Reshaping a minibinder against dethiobiotin synthase

The surface our binder covers on dethiobiotin synthase from Xanthomonadaceae consists of the edge of a beta sheet, the helix beside it, and the loops around them. Much of it is nonpolar, with charged side chains at the rim. Every structure and outcome here is computed, and none has been confirmed by experiment.

The target sequence: MQHPAFYVTGTDTGIGKTMGSTALLHALRARGHRAVGMKPVASGCEHTPQGWRNEDALALQAASDPQPDYATLNPYALPAPLAPELAAADVGVTLALEPIAHAFAQLRTQAEGVVVEGVGGGA

The starting binder, 86 residues long: QDYVTIKLILETEDGPLEVEKKFSDPEAIEEFMDIFDDYDLEDLYDMALDMYKVFERASEKYGKSFDQLTLDELKEAKKEMRKAKQ

The predicted pose of the binder on its target:
């Protein structure tokens, strides 16, 4: 028996995806289920003392129960506010599935369900 | 018009089961989740399986693909499934 996963996609804005993802996390938690969010690849990150941080990823972290480690929730935190492939190229990073799959597996051990937020289509 | 698409993937012994629904606003997500907040589904896996069964029933009844089903159609299908269990 495997824990279910929810994948959230949306329009190019990204705002709808995060609001939808956090709404789903809150709905699951309100019904007694421990659920964690994941944003595998995020661009447009800000530099902080703890490293690069994406606002949408932080919102998912805050909506999660339990709250996962940031690096596990957001394996690829890319600085440039570009489409993921371009943001990755900007810093010489290749987006690989293995780190994402590893992080996803870790999140599944922490909660009953995982809500995975996709990156907006043109951004 | 559409706000987000939520795709549920549930891994089973016989492979993955998938449901997909488009939502126009966050309140619609809560209303959707209420359909499956049925009594003693304590396990999220069991709730997810119930979601799939409701979508399957509604899809058959209304002749629509999963992503085209409305909340009212899903509610009606769920209501019928509850009656069948009595």
């Amino acid at each position: 028996m495997q824990h279910p996963a929810f994948y959230v996609t949306g329009t190019d804005t990204g705002i709808g995806k995060t609001m939808g993802s956090t709404a789903l996390l809150h709905a699951l938690r309100a019904r007694g289920h421990r659920a964690v969010g994941m944003k595998p690849v995020a661009s447009g990150c800000e530099h902080t003392p703890q490293g690069w941080r994406n606002e949408d990823a932080l919102a998912l972290q805050a909506a999660s129960d339990p709250q996962p480690d940031y690096a596990t929730l957001n394996p690829y935190a890319l600085p440039a506010p570009l489409a993921p492939e371009l943001a990755a190229a900007d810093v010489g990073v290749t987006l690989a599935l293995e780190p994402i799959a590893h992080a996803f597996a870790q999140l599944r051990t922490q909660a009953e369900g995982v809500v995975v937020e996709g990156v907006g289509g043109g951004a | 018009q559409d706000y987000v698409t939520i795709k549920l993937i549930l891994e089973t012994e016989d492979g993955p089961l998938e449901v997909e629904k488009k939502f126009s606003d966050p309140e619609a997500i809560e209303e959707f989740m209420d359909i499956f907040d049925d009594y003693d589904l304590e396990d999220l896996y069991d709730m997810a399986l119930d979601m799939y069964k409701v979508f399957e029933r509604a899809s058959e009844k209304y002749g629509k693909s999963f992503d085209q089903l409305t909340l009212d159609e899903l509610k009606e299908a769920k209501k019928e499934m509850r009656k069948a269990k009595q």

The binder's first strand pairs with the target's backbone at Ala5, Tyr7 and Thr9. Its first helix lies across the target's helix, reaching Arg31, and its second helix sits by the target's Pro4. Each step makes one or more swaps in the binder and is compared with the parent sequence, the best design so far.

We begin with L44W, which is predicted to destabilize the complex. Leu44, on the binder's second helix, nestles among the target's Pro4, Leu28, His33 and Glu112, and its backbone hydrogen-bonds to Glu112. Tryptophan keeps those neighbors and reaches the target's Phe6, Ala35 and Gly113, but the hydrogen bond disappears. The larger ring may fit this hollow awkwardly despite touching more of it. Leucine stays.

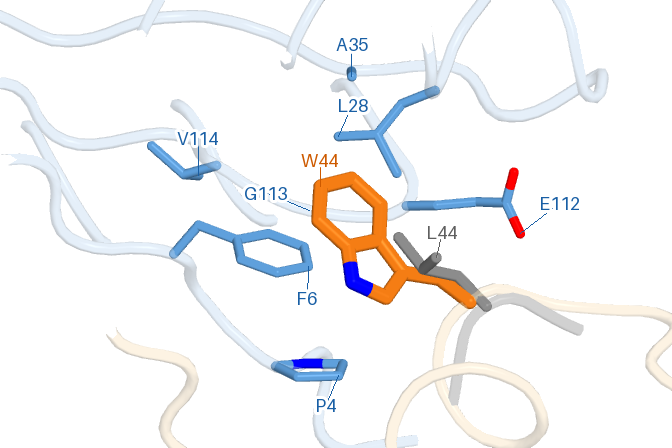
L44W near the target's Pro4, Phe6, Leu28 and Glu112, with the old side chain gray, the new one orange and target residues blue. Throughout, dashed lines are the polar contacts of just the one model drawn; the text counts only contacts that most of the models share.

The pair V4H/L8M, both on the binder's first strand, is expected to hurt. Val4 rests on the target's Gly16; histidine adds a hydrogen bond to that backbone and touches Lys17. Methionine keeps Leu8's contact with the target's Phe6 and extends to Pro4. These gains do not explain the result, and neither swap can be blamed separately.

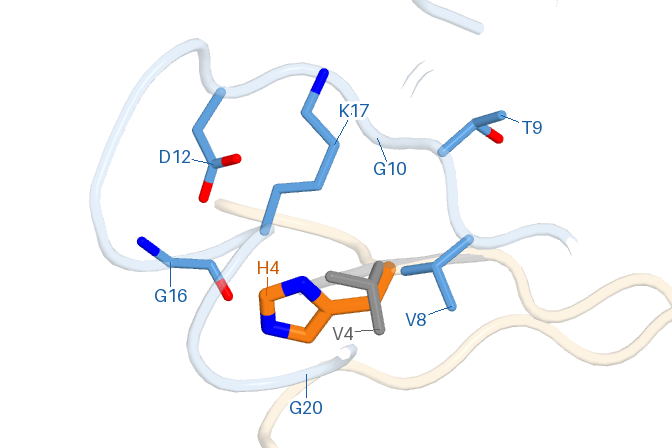
V4H with the target's Gly16, Lys17 and nearby residues.

With E11R, predicted stability is essentially unchanged. The binder's Glu11 only grazes the target's Gln2 and Arg108, and arginine finds no lasting partner. Reversing a charge so far out on the strand seems to matter little, and the parent sequence stands.

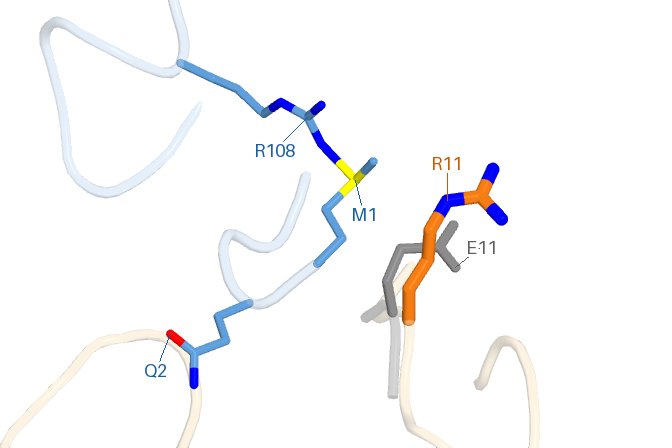
E11R beside the target's Met1, Gln2 and Arg108.

L8E is predicted to destabilize the complex severely. The binder's Leu8 lies against the target's Phe6, and with glutamate there the binder has no reliable placement at all. The likely cause is the cost of burying a carboxylate, which needs water or polar partners, against an aromatic ring.

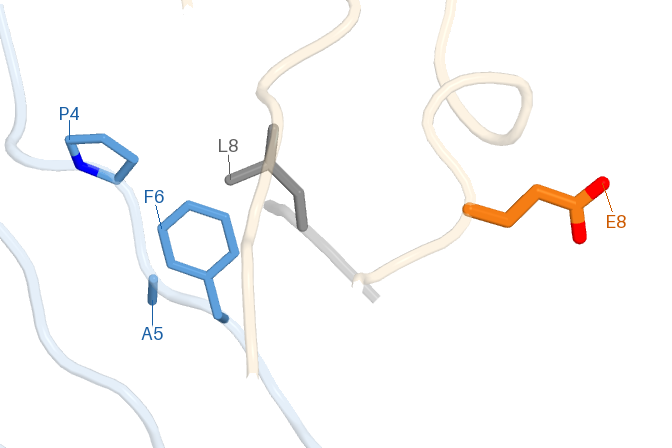
L8E, laid onto the earlier design's pose, near the target's Pro4, Ala5 and Phe6.

Next comes L8Y/L44S, expected to hurt badly. Tyrosine still meets the target's Phe6. Serine hydrogen-bonds to the target's His3 and the backbone of Glu112, but gives up leucine's contacts with Leu28 and His33. The binder's strand also loses its pairing with the target's Ala5 and its contact with Pro4. A crowded position 8, an underfilled position 44, or both could be loosening this end.

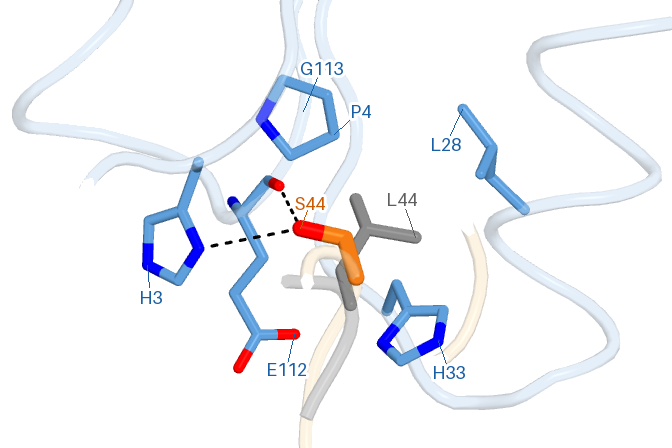
L44S among the target's His3, Pro4, Leu28, His33 and Glu112.

E11Q should neither help nor hurt. Glutamine settles against the target's Gln2, which glutamate only brushed, but the closer contact brings no evident benefit at this peripheral site. We keep glutamate.

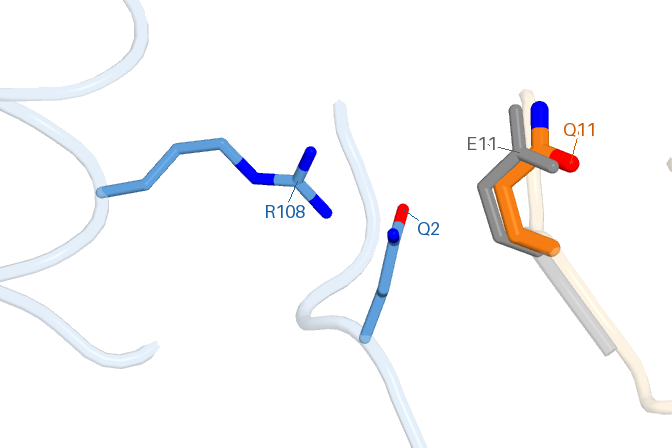
E11Q with the target's Gln2 and Arg108.

For I9E/L44K, the prediction is a large loss of stability. Glutamate preserves Ile9's backbone pairing with the target's Ala5 and its contact with Tyr7. Lysine, however, holds none of Leu44's partners, and the binder's Met33 slips off the target's Leu28. A charge plausibly avoids that nonpolar hollow, though the glutamate may share the blame.

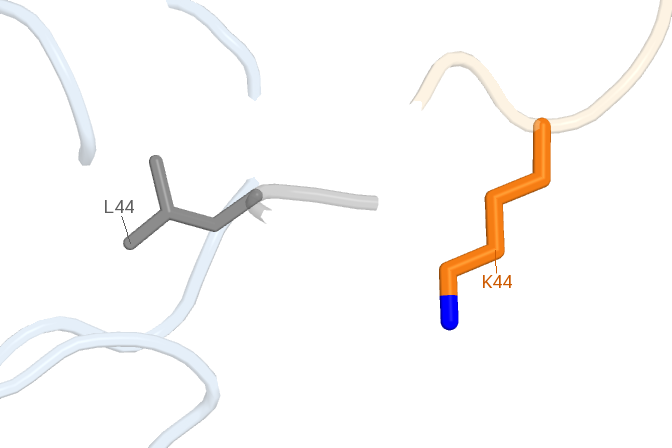
L44K, with the old binder laid onto the new pose and no target residue close enough to draw.

The swap E42D leaves the predicted complex about as stable as before. In this binder loop, either acid merely skims the target's His33, so shortening the side chain has little to disturb. It is not carried forward.

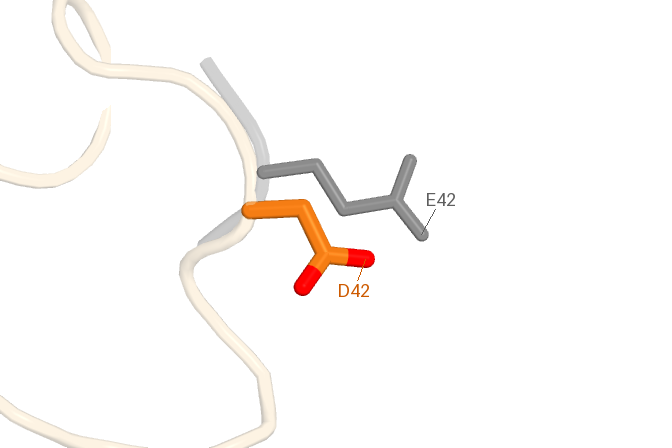
E42D, with no target residue near enough to be shown.

L8P/L10P is expected to hurt greatly. The binder's leucines cover the target's Phe6 and Pro4, respectively, and with prolines no dependable bound arrangement emerges. Proline lacks an amide hydrogen and restricts the backbone, so the pair probably disrupts the strand that docks on the target.

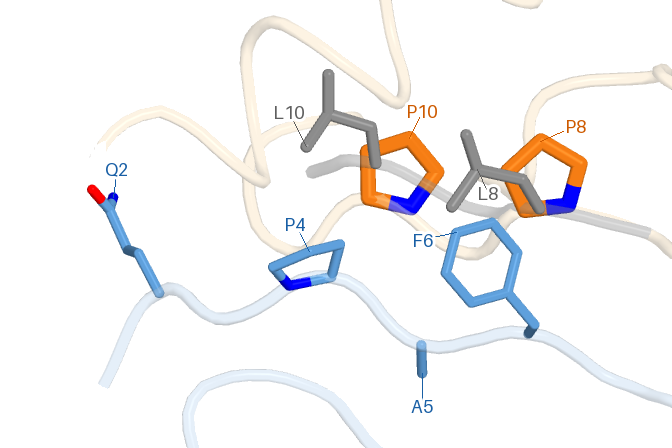
L8P/L10P beside the target's Gln2, Pro4, Ala5 and Phe6.

Now take L10E/L41I, which has no appreciable predicted effect. Glutamate lies on the target's Pro4 as Leu10 does, while the binder's loop position 41 has no persistent target contact with either side chain. Position 10 apparently accepts a charge that position 8 does not, perhaps because its tip can reach water. The parent sequence is retained.

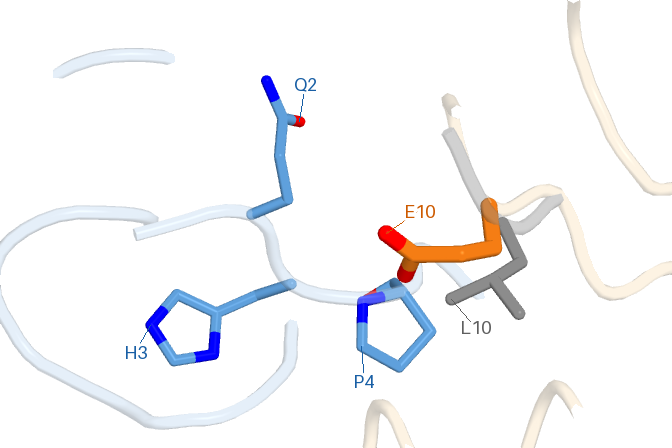
L10E next to the target's Gln2, His3 and Pro4.

D43T is predicted to stabilize the complex. Both aspartate and threonine at this binder loop position make only glancing contact with the target's His33 and Glu112, but neighboring Leu44 now reaches the target's Phe6. Removing a negative charge near Glu112 may ease repulsion, or threonine may seat the start of the second helix differently. This becomes the parent sequence.

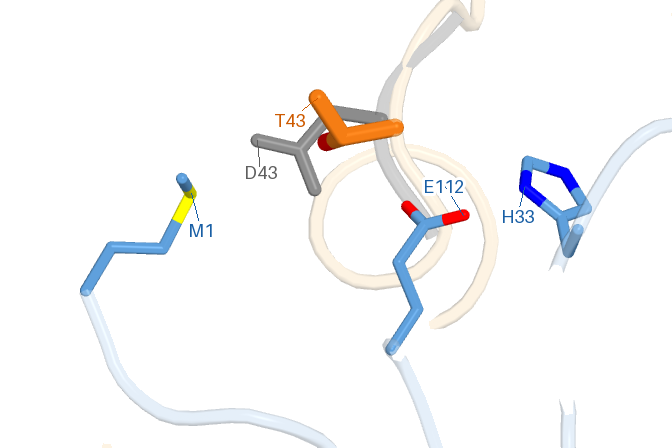
D43T near the target's Met1, His33 and Glu112.

On that background, K7R is expected to make little difference. The binder's position 7 pairs with the target's Tyr7 through backbone atoms, which arginine supplies just as lysine does. The binder's Ile29 loses touch with the target's Ala23 at no evident cost. Lysine remains.

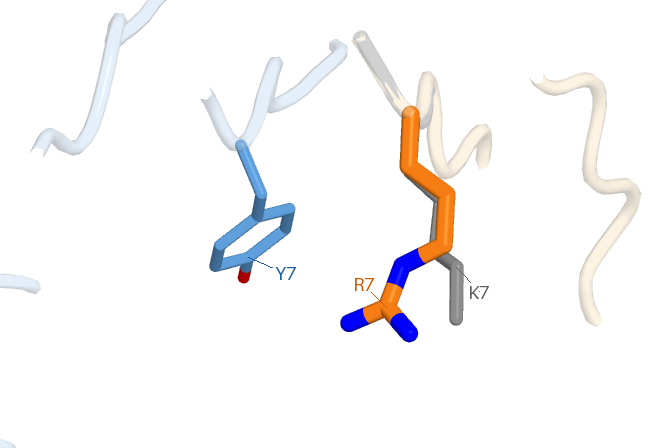
K7R alongside the target's Tyr7.

D34N also comes out about level in predicted stability. On the binder's first helix, Asp34 forms a salt bridge with the target's Arg31, and asparagine replaces it with a hydrogen bond. A neutral partner seems sufficient, possibly because the binder's Glu30 still supplies a charge. We leave the aspartate in place.

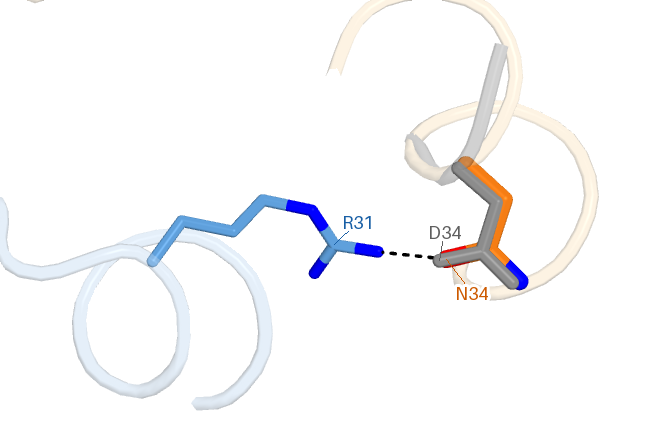
D34N with the target's Arg31.

Trying A48T, we find no clear predicted gain or loss. Ala48, on the binder's second helix, touches the target's Pro4. Threonine reaches Phe6 as well, while the binder's Leu44 loses the target's Leu28. The two changes may offset each other, and alanine is kept.

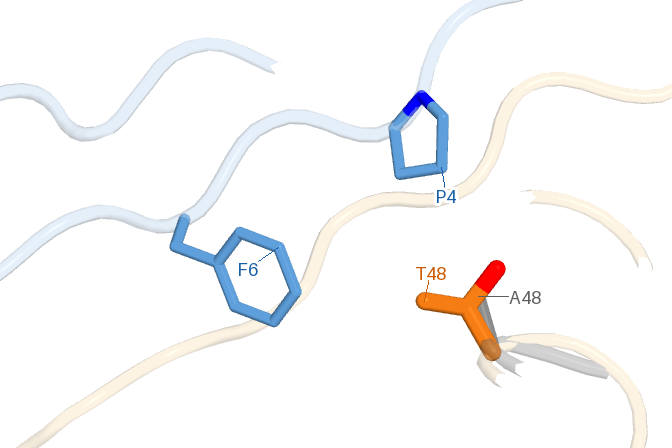
A48T against the target's Pro4 and Phe6.

T5W is expected to be roughly neutral. Tryptophan maintains Thr5's backbone pairing with the target's Thr9, so side-chain size seems unimportant here. The binder's Tyr3 gains a backbone bond to the target's Thr11, and its Val4 meets the target's Gly20, yet the swap earns no place in the parent sequence.

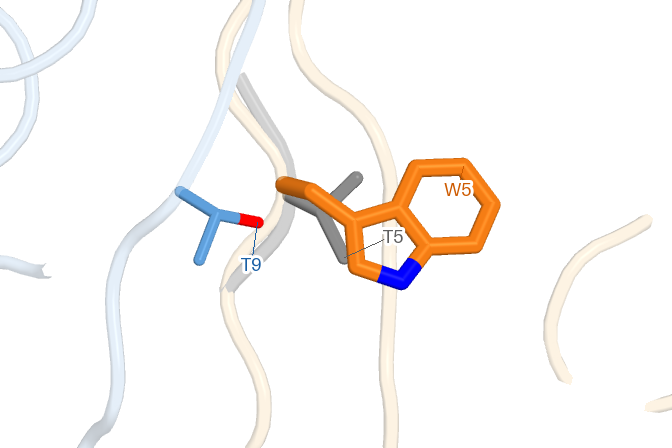
T5W beside the target's Thr9.

With E30N, the complex is predicted to hold about as well as before. The binder's Glu30 trades its salt bridge to the target's Arg31 for hydrogen bonds from asparagine's side chain and backbone. As at position 34, a polar contact appears to serve, though the two acids are never removed together. Glutamate stays.

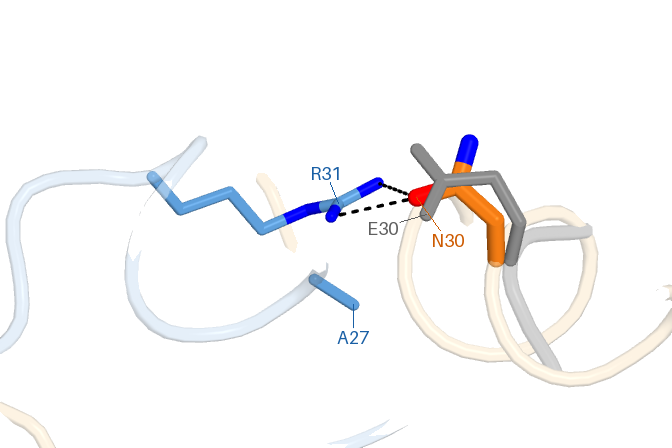
E30N near the target's Ala27 and Arg31.

The combination I6L/P26E is predicted to destabilize the complex sharply. The binder's Ile6 spans the target's Phe6 and Leu24, whereas leucine keeps only Phe6. Glutamate, on the binder's first helix, retains Pro26's contact with the target's Met19 and adds Ala23, while the binder's Leu44 loses the target's Leu28. Altered branching in the core or a charge on a nonpolar patch could each be responsible.

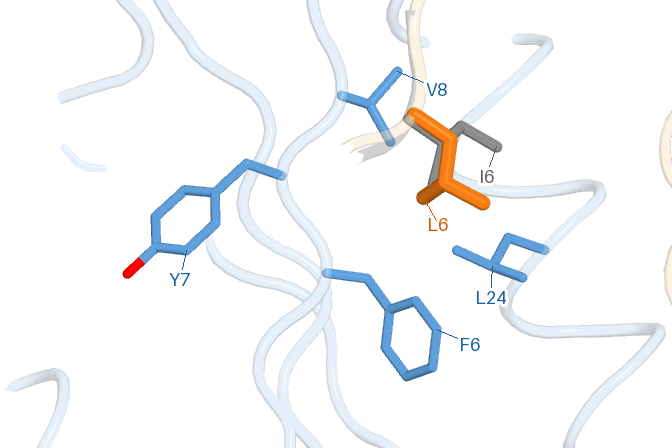
I6L among the target's Phe6, Tyr7, Val8 and Leu24.

I9V/P26V is expected to help. Valine at binder position 9 keeps isoleucine's pairing with the target's Ala5 and contact with Tyr7. Valine at 26 covers the target's Met19 and Ala23, as glutamate did, but without a charge. The binder's Asp2 now hydrogen-bonds to the target's Thr13 and its Val4 meets the target's Ile15, while its Ile29 leaves the target's Ala23 and Leu24. The binder may be settling differently along the helix, though neither swap can claim the credit alone. Both are carried forward.

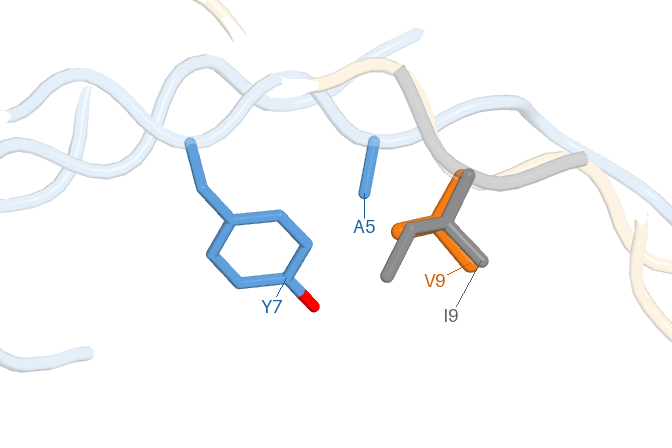
I9V with the target's Ala5 and Tyr7.

The best design overall therefore carries I9V/P26V/D43T. It is predicted to form a much more stable complex than the starting binder, and its interface is modelled with confidence.

The final sequence: QDYVTIKLVLETEDGPLEVEKKFSDVEAIEEFMDIFDDYDLETLYDMALDMYKVFERASEKYGKSFDQLTLDELKEAKKEMRKAKQ

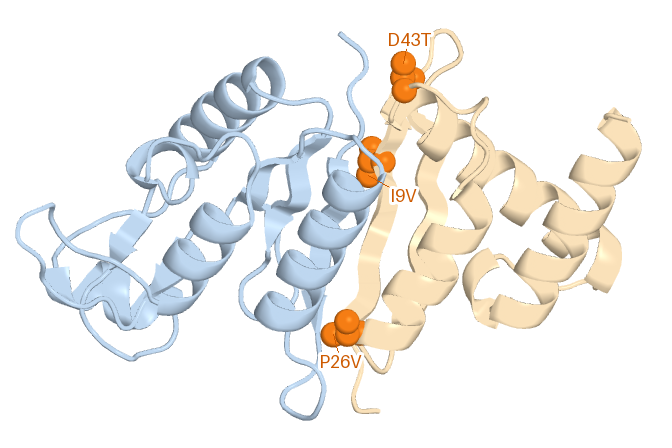
The whole final complex, with the target pale blue, the binder pale orange and side chains that differ from the start as orange spheres.

So what does this target want? The predictions favor an intact binder strand pairing with its backbone from Ala5 to Thr11, with medium-sized nonpolar side chains facing its hydrophobic surface: Ile6 against the target's Phe6 and Leu24, and Leu8 against Phe6. They favor leucine at binder position 44, in the hollow bordered by the target's Pro4, Phe6 and Leu28, with threonine just before it. Valines at binder positions 9 and 26 are favored as a pair. The binder's Met33 lies along the target's helix, though it is never varied.

Around the target's Arg31, either binder position 30 or 34 can be acidic or neutral and polar, and positions 5, 7, 10, 11, 42 and 48 tolerate the swaps tried. The predictions argue against a charge at binder position 8 and tryptophan at 44, and, on the evidence of paired swaps, against prolines in the strand and a small polar or charged residue at 44. Here, side chains that suit the shape and chemistry of their site are expected to do more than those that simply touch more of the target.